User: A loop arginine, ringed by binder side chains, marks the site on the Arabidopsis thaliana F-box protein At1g48060 that I want to understand. The binder is a nanobody.

Target: MKPQEEEEKNENMARKRSKSSSSLSIPLDIATDIFLRLPAKSVVRFSCVAKHWSSITTAPYFTNSFETRPNLLFFFKEADRFFVVTVPKPNRRPNESVSHTSSQILDSYQTPYPKHSCFTIKTESVHGLICFQRGTKPIVWNPTMRKFKPLRKPDKSWESLTVFLGYDPLERTHKVVAMPCDKASDECRILTLGSADQESWRTVKTNYKHHPSRGNRKNNYGPCRCINGVLYYLAEIDRHRLIGKFAFLGHSNVKNSLPMWVLEGEKKGEWSTYNFLPLSHYDRRLEFHFKLIGITNDGELIYVPNTVFKTFEVIYIDPIRKTFSLVKYEGVADKGFRQRNGLGEDKPLRGIQYSPNHVETLLSL

Starting nanobody: DVQLVESGGGLVQPGGSLRLSCVASGFTFMSYSMGWVRQAPGKGLEWVSDISWWGDIGYADSVKGRFAISRDNAKNTLYLQMNRLKPEDTAVYYCAAQIEITWEGEWQFDYAGQGTQVTVSS

Here is the predicted structure of the unmutated complex.
């Protein structure tokens, strides 16, 4: 049975039972198991149909248990519209060193975007949320629920700041961390998302006066990761402090290799170096048409097209197994997609931003 | 050294035609998407046309049907045939490799030339 046919049958079953007599019901734990296996968009639709289904899908146990496989999220602006697309990772094929496949997109939508607004990008996707800035005002985005939430300014006296997004696995909450970025400070502001009645910034002292590194202007901020509730980032006094594994991709002119430095632990000087085959090893013509945008949680390098004309292809490289996968995603950038979305047929898609490792979350902002 | 050298600009009357050329050196031309951007007096950059390394072509709405982009990989040369020229087409035309726009709305290129002036006036 196709996934879409299963989804339709489940939706029809739910509507039929909600119209049945009150003596006909599915046990709560069975309904919960069914919903946990559905795509996020189906769960949202069922929660709109009946109060009973809504009470299941909005409960903390359900939202904390609902996880999808990581996917690749990308988004771009065109005129006054904001376009969002999610695509799945390819299925791995054991013992295949090179593969070329096609896949369908998981979801796409568009929403109004204030004309000529300049939101500064952004954290990586952290447990399904992304944070933007507009000046000193953070804005949290849940792409799955299609909601933006502007936050209060962390401090009215700060003229320049940077934000980070973390996830505390013990509390099962997201935290937004703001720091001044033009001068060293031993204070930061932290806001916990999803606190029931009061989302406010609290002041936290750090042990060290510092400011975050600006990083690449294209990304606006340097590398950062949240691992087991600990936020790691580059700073101007201490270039990094890391616990756990953190990969840092080198930029090198050395042919036939791409160095990657991995911190193996918190002990000083314990970096491992891995050398990976560059894109030109697999196809010399692809080196100039694709750019590296990140790494999957499984350690795969992700390359995306520099320019998206009429096709959208993504390259996944496993540097350990030395495998190469090129995936053509159907339903994006083609004539049909452009017509449905009011996009020009002869205009390349530009300014595309990518967030690997995006999971779907039902968290209500 | 990477160089992109444009030629073929000049003064032309409305309704006339010009053919711009851009000769590339110092990089593997056939592996790059190439294109044209322009800057009218007192205005910002405007994208005109692109041609990908595999032959896909795009045009801005303002030039579609009047301009034709092409490339000759054997000669490392990019062309722009401009027909039915209008005064609004008056600008400096830049040849560029890998035309992109940042999230903030700034145009970026891997390489760009110095430009050639096109003036359309009576």
């Amino acid at each position: 049975m196709k996934p879409q046919e299963e989804e339709e049958k489940n939706e029809n079953m739910a509507r039929k039972r909600s119209k049945s007599s009150s003596s006909l019901s599915i046990p709560l734990d069975i309904a919960t198991d069914i919903f946990l296996r559905l795509p996020a968009k189906s769960v949202v639709r069922f929660s709109c149909v009946a109060k009973h289904w809504s009470s299941i899908t909005t409960a903390p146990y359900f939202t904390n248990s609902f996880e999808t496989r990581p996917n690749l999220l990308f988004f771009f602006k065109e005129a006054d519209r904001f376009f969002v697309v999610t695509v799945p990772k390819p299925n791995r094929r054991p013992n295949e060193s090179v593969s070329h496949t096609s896949s369908q997109i998981l979801d796409s939508y568009q929403t109004p975007y204030p004309k000529h607004s300049c939101f500064t990008i952004k954290t990586e996707s952290v447990h399904g949320l992304i944070c933007f800035q507009r000046g000193t005002k953070p804005i949290v985005w849940n792409p799955t629920m299609r909601k933006f939430k502007p936050l209060r300014k962390p401090d009215k006296s700060w003229e320049s700041l940077t934000v980070f997004l973390g996830y505390d696995p013990l509390e099962r909450t997201h935290k937004v961390v703001a720091m001044p970025c033009d001068k060293a400070s031993d204070e930061c502001r932290i806001l916990t998302l999803g606190s029931a009645d009061q989302e406010s910034w609290r002041t936290v002292k750090t042990n060290y006066k510092h400011h975050p590194s600006r990083g690449n202007r294209k990304n606006n901020y340097g590398p950062c990761r949240c691992i087991n509730g600990v936020l790691y980032y580059l700073a101007e006094i201490d270039r990094h402090r890391l616990i756990g594994k953190f990969a840092f991709l080198g930029h090198s002119n050395v042919k036939n290799s791409l160095p990657m430095w991995v911190l193996e632990g918190e002990k000083k000087g314990e970096w491992s170096t891995y050398n990976f085959l560059p894109l030109s090893h697999y196809d010399r013509r692809l080196e100039f048409h694709f750019k590296l945008i990140g790494i999957t949680n499984d350690g795969e390098l992700i390359y995306v097209p520099n320019t998206v004309f009429k096709t959208f292809e993504v390259i996944y490289i496993d540097p350990i197994r030395k495998t190469f996968s090129l995936v053509k995603y159907e339903g994006v950038a083609d004539k049909g997609f452009r017509q449905r979305n009011g996009l020009g047929e002869d205009k390349p898609l530009r300014g595309i931003q990518y967030s690997p490792n995006h999971v779907e979350t039902l968290l209500s902002l | 050294d990477v160089q992109l050298v444009e030629s073929g600009g000049g003064l032309v009357q409305p309704g006339g035609s010009l053919r711009l050329s851009c000769v590339a050196s110092g990089f593997t031309f056939m592996s790059y998407s190439m294109g044209w951007v322009r800057q009218a007096p007192g205005k910002g950059l405007e994208w005109v046309s692109d041609i990908s390394w595999w032959g896909d072509i795009g045009y801005a709405d303002s030039v579609k049907g009047r301009f034709a982009i092409s490339r000759d990989n054997a000669k490392n040369t990019l062309y722009l045939q401009m027909n039915r020229l209008k005064p609004e087409d008056t600008a400096v035309y830049y040849c560029a490799a890998q035309i992109e726009i940042t999230w903030e709305g700034e145009w970026q290129f891997d390489y760009a030339g110095q430009g050639t002036q096109v003036t359309v006036s009576s």

How do they fit together?

Model: Every structure and binding outcome here comes from computational prediction, not from measurement. Numbering runs sequentially along each chain and follows no antibody scheme.

That arginine is the target's Arg350. It forms a salt bridge with binder Asp50 and lies against binder Trp47, Ile101 and Trp107, among others. The nanobody's first binding loop, CDR1, meets target Phe288, while CDR2 covers target His289 and Phe309. From CDR3, Trp103 reaches the target strands carrying Phe75, Phe76 and Phe82.

User: With the start as the parent sequence, what does Ile57Ser do in CDR2?

Model: Predicted binding is essentially unchanged. Ile57 only grazes target Phe309, Lys310 and Asp346, and serine stays marginally near Phe309 and Asp346. Elsewhere, binder Ser33 gains a hydrogen bond to target Thr307, while binder Ser31 loses one to target His289. The parent sequence stays.

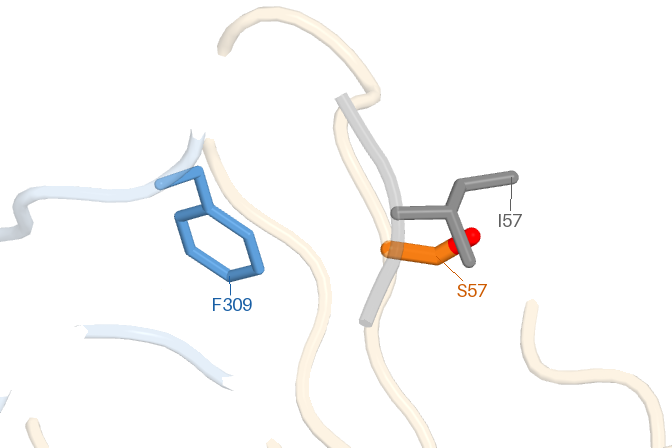
Ile57Ser is shown with the old side chain in gray, the new one in orange and target Phe309 in blue. Each close-up shows one of several predicted models, with close polar atoms joined by dashes; some don't hold up in repeat predictions, and the text doesn't count them.

User: What about Glu100Gln in CDR3?

Model: It probably underperforms in silico. Glu100 rests against target Arg350 and hydrogen-bonds to the Gly351 backbone, whereas glutamine bonds to target Asn306 and Thr307. Those bonds may not make up for losing a negative charge near the arginine. Glu100 is retained.

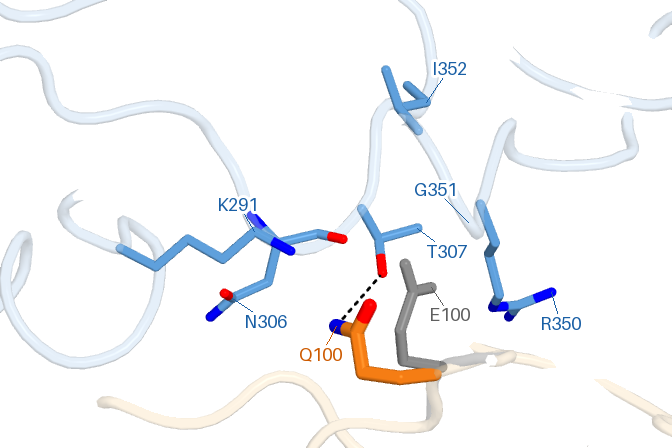
Glu100Gln is shown with target residues including Asn306, Thr307, Arg350 and Gly351.

User: How does Ile57Val compare?

Model: This candidate is about level with the parent sequence in silico. Valine, a carbon shorter than isoleucine, still brushes target Phe309 and Asp346 but no longer Lys310. Binder Asp50 picks up contact with target Pro348, and binder Trp53 loses contact with target Arg285. The substitution is not kept.

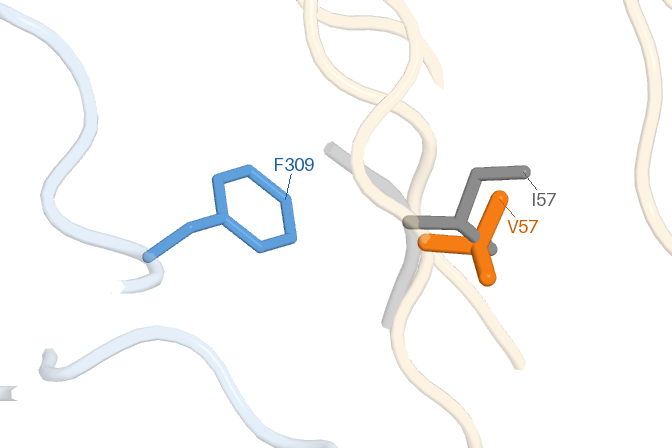
Ile57Val is shown beside target Phe309.

User: And Ile57Thr?

Model: Predicted affinity is higher, and this becomes the parent sequence. Threonine skims target Phe309, Lys310 and Asp346 just as isoleucine does, so the contacts do not explain the gain. A side chain that is both branched and polar might suit this edge, since neither serine nor valine gives the same benefit.

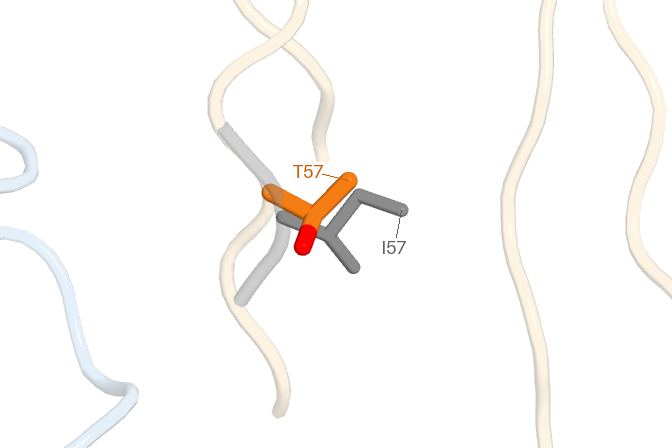
Ile57Thr is shown with no target residue close enough to draw.

User: From there, what happens with Thr57Leu?

Model: Predicted binding is probably weaker, so Thr57 stays. Leucine keeps threonine's faint contact with target Phe309 and Asp346 and drops Lys310. New interactions appear elsewhere, including a salt bridge from binder Glu100 to target Lys291, which shows that added contacts need not mean a better prediction.

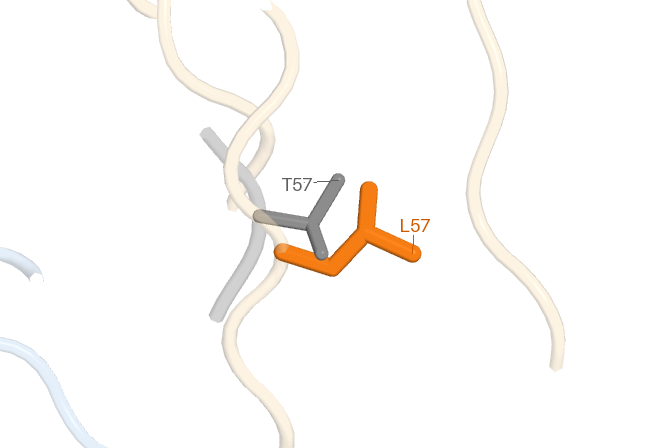
Thr57Leu is shown without target residues, as none lies near enough.

User: What does Trp103Ile do in CDR3?

Model: It brings a large predicted loss. Trp103 nestles among target Phe75, Phe76, Lys77, Phe82, Ile121, Phe132 and Gln353, and hydrogen-bonds to the backbone of target Phe119. With isoleucine, the nanobody cannot be placed reliably. This aromatic pocket likely needs the broad indole ring and its hydrogen-bond donor, both of which isoleucine lacks. Trp103 remains.

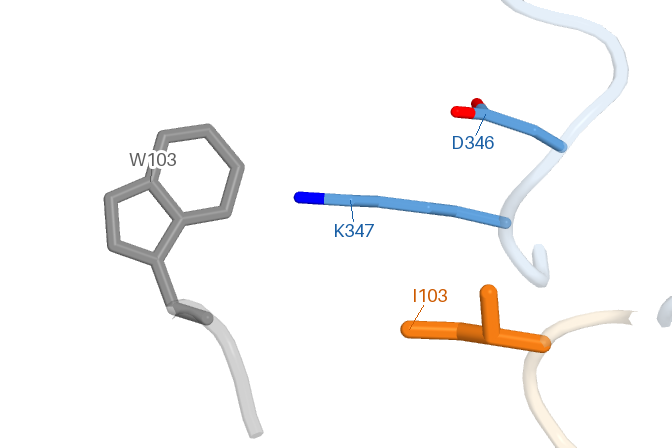
Trp103Ile is shown with the old binder laid onto the new pose, near target Asp346 and Lys347.

User: What does Trp53Tyr do in CDR2?

Model: It outperforms the parent sequence in silico and is carried forward. Tryptophan lies against target Arg285, Leu286 and His289 and hydrogen-bonds to the histidine. Tyrosine keeps only the packing with Arg285 and His289. The smaller ring may fit more comfortably, though the contacts alone do not account for the result.

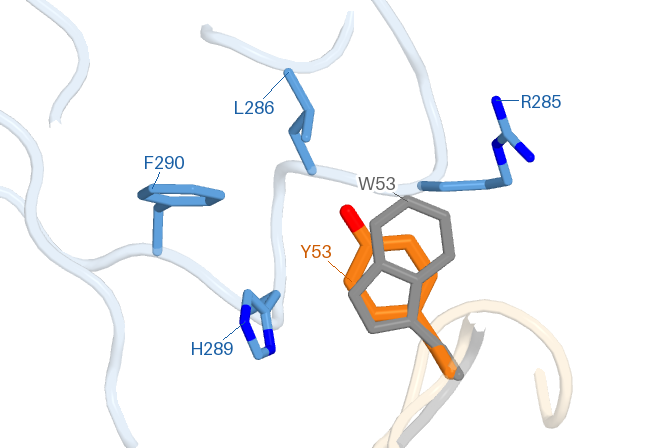
Trp53Tyr is shown with target Arg285, Leu286, His289 and Phe290.

User: How about Asp50Tyr + Trp54Lys, in the same region?

Model: Predicted affinity holds about steady. Tyr50 gives up the salt bridge to target Arg350, stays against Phe309, and adds contact with Pro348 and a hydrogen bond to Thr307. Lys54 trades tryptophan's contact with target His289 for a salt bridge to Glu313. A loss and a gain could be cancelling, but the pair cannot establish that. Neither is kept.

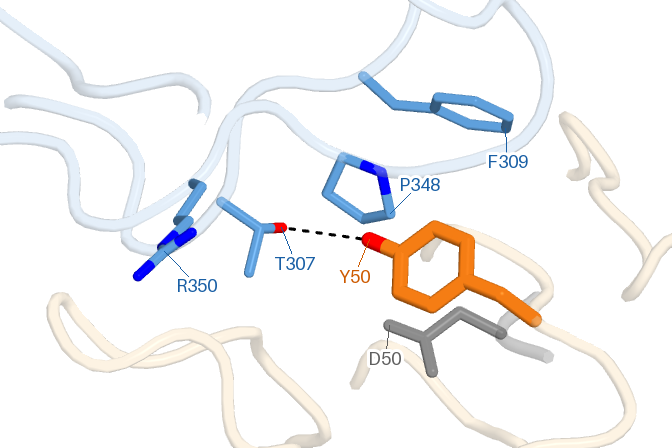
Asp50Tyr is shown with target Thr307, Phe309, Pro348 and Arg350.

User: And Glu100Phe?

Model: Predicted binding is far weaker. In the current parent sequence, Glu100 leans on target Asn306, and phenylalanine leaves no dependable model of the complex. Together with the glutamine result, this suggests that the spot prefers a flexible acid and has little tolerance for a bulky nonpolar ring. Glutamate stays.

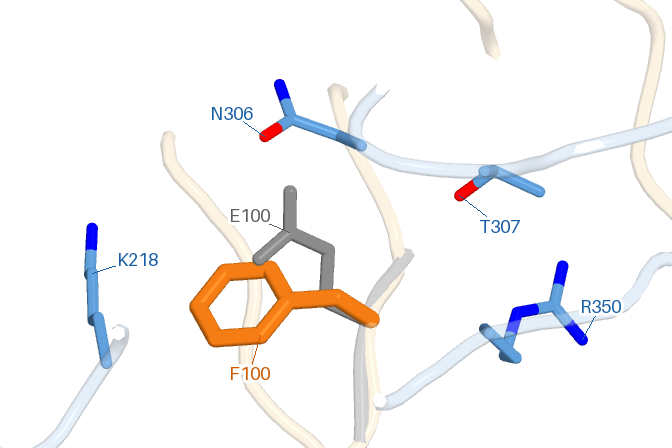
Glu100Phe is shown with target Lys218, Asn306, Thr307 and Arg350.

User: What comes of Ser31Glu + Asp50Ile?

Model: This candidate underperforms heavily in silico and is set aside. In the parent sequence, Ser31 of CDR1 touches target Phe288, and Asp50 meets target Phe309 and pairs with Arg350. The new complex is too uncertain to read. Glutamate might crowd Phe288, or isoleucine might leave Arg350 without a polar partner, but the blame cannot be assigned to either.

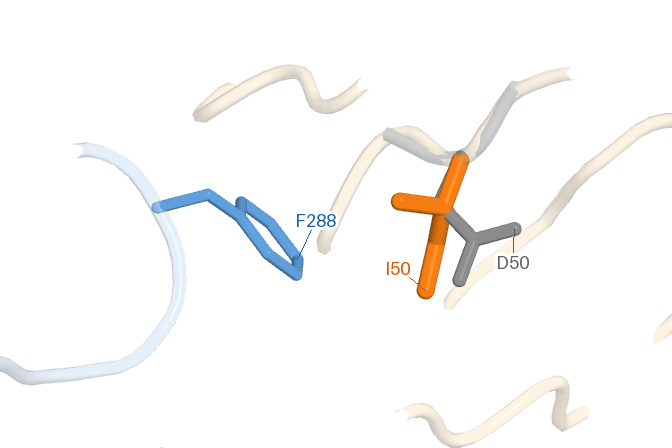
Asp50Ile is shown with the old binder overlaid on the new pose, alongside target Phe288.

User: What about Ser33Arg in CDR1?

Model: Predicted affinity is much lower. Ser33 has only glancing contact with target His289 and Phe309, yet arginine leaves the nanobody without a trustworthy placement. There may be no room for a long, charged side chain between those rings. Serine is retained.

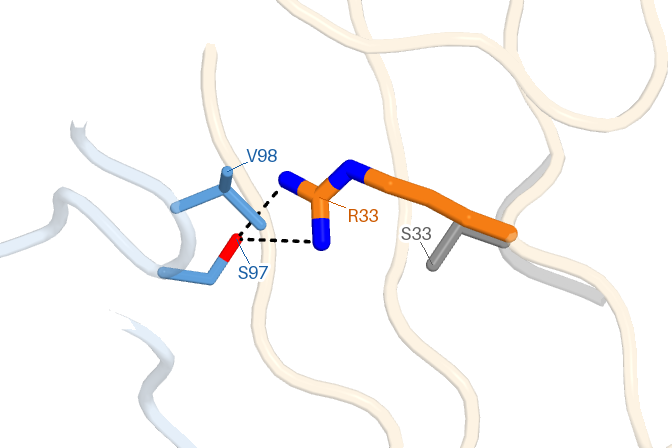
Ser33Arg is shown with the old binder superimposed on the new pose, near target Ser97 and Val98.

User: How does Met30Asp + Trp54Arg fare?

Model: The pair gives a predicted gain and joins the parent sequence. Met30, in CDR1, has no consistent target partner, whereas aspartate forms a salt bridge with target Arg284. Arg54 exchanges tryptophan's contact with target His289 for a hydrogen bond to Thr311 and a salt bridge to Glu313. Binder Ser31 also gains a hydrogen bond to target Arg284. Matching charges plausibly helps, although neither substitution can be credited alone.

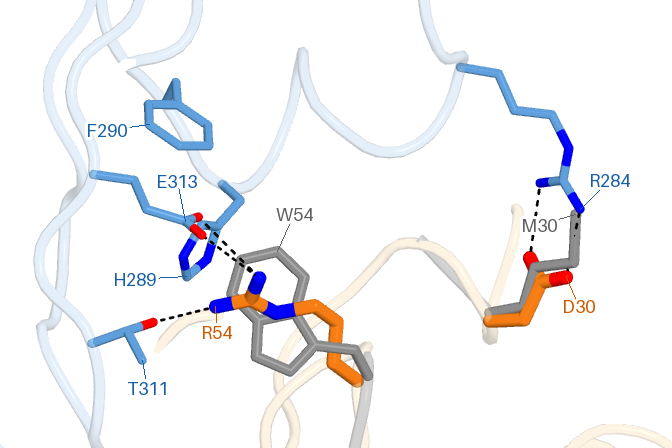
Met30Asp + Trp54Arg is shown with target residues including Arg284, His289, Thr311 and Glu313.

User: What does Asp110Lys do, near the end of CDR3?

Model: There is no clear predicted change, and Asp110 stays. Aspartate just reaches target Lys218, while lysine just reaches target Phe288. Binder Ser31 loses its bond to target Arg284 as binder Thr28 comes against that residue. Position 110 seems too peripheral for this charge reversal to matter much.

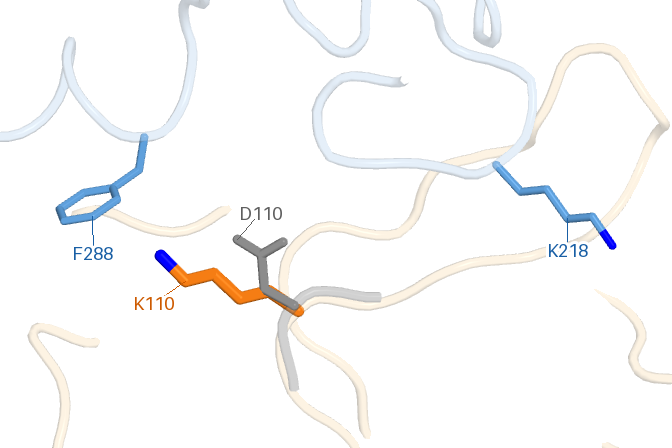
Asp110Lys is shown with target Lys218 and Phe288.

User: And Thr57Tyr?

Model: The two perform about equally in silico, so threonine remains. It grazes target Phe309, and tyrosine adds only a light touch on Lys310. Tolerance of so large a ring argues against a simple size rule here.

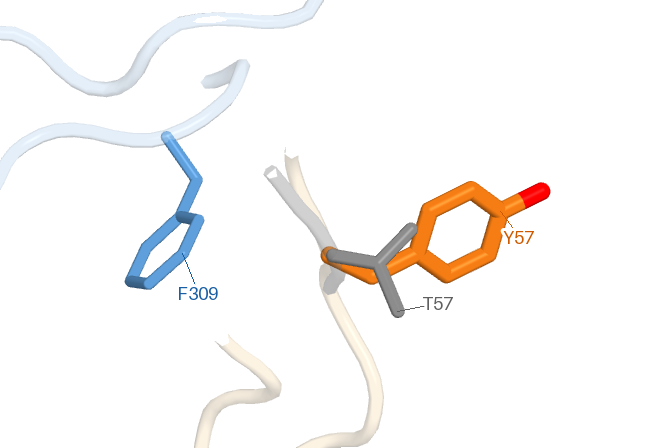
Thr57Tyr is shown beside target Phe309.

User: Which candidate ranks highest overall?

Model: The one carrying Met30Asp + Trp53Tyr + Trp54Arg + Ile57Thr. Its predicted binding is far stronger than that of the start, and its interface is modelled with moderate confidence.

Its sequence: DVQLVESGGGLVQPGGSLRLSCVASGFTFDSYSMGWVRQAPGKGLEWVSDISYRGDTGYADSVKGRFAISRDNAKNTLYLQMNRLKPEDTAVYYCAAQIEITWEGEWQFDYAGQGTQVTVSS

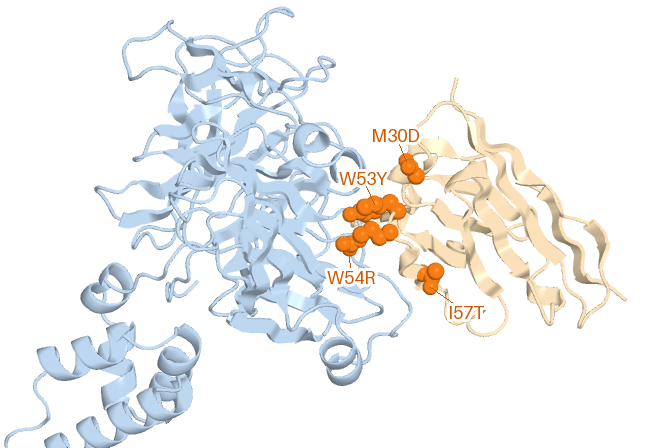
The whole final complex is shown with the target in pale blue, the binder in pale orange and the side chains that differ from the start as orange spheres.

User: So what does this target want from a binder?

Model: The predictions favor tryptophan at binder position 103, in the pocket formed around target Phe75, Phe76 and Phe82, and glutamate at 100, near target Asn306. Target Arg350 sits against binder Trp47, Ile101 and Trp107, none of them varied here, and pairs with binder Asp50, though tyrosine at 50 is tolerated alongside Lys54.

Around that core, they favor tyrosine at binder position 53, against target Arg285 and His289. They also favor, as a pair, aspartate at 30 facing target Arg284 and arginine at 54 facing target Glu313. At binder position 57, threonine and tyrosine do comparably well, for reasons the contacts leave open.

The changes to avoid in the binder are isoleucine in place of Trp103, a bulky ring or probably even a neutral amide at 100, a long charged side chain at 33, and the combination Ser31Glu + Asp50Ile.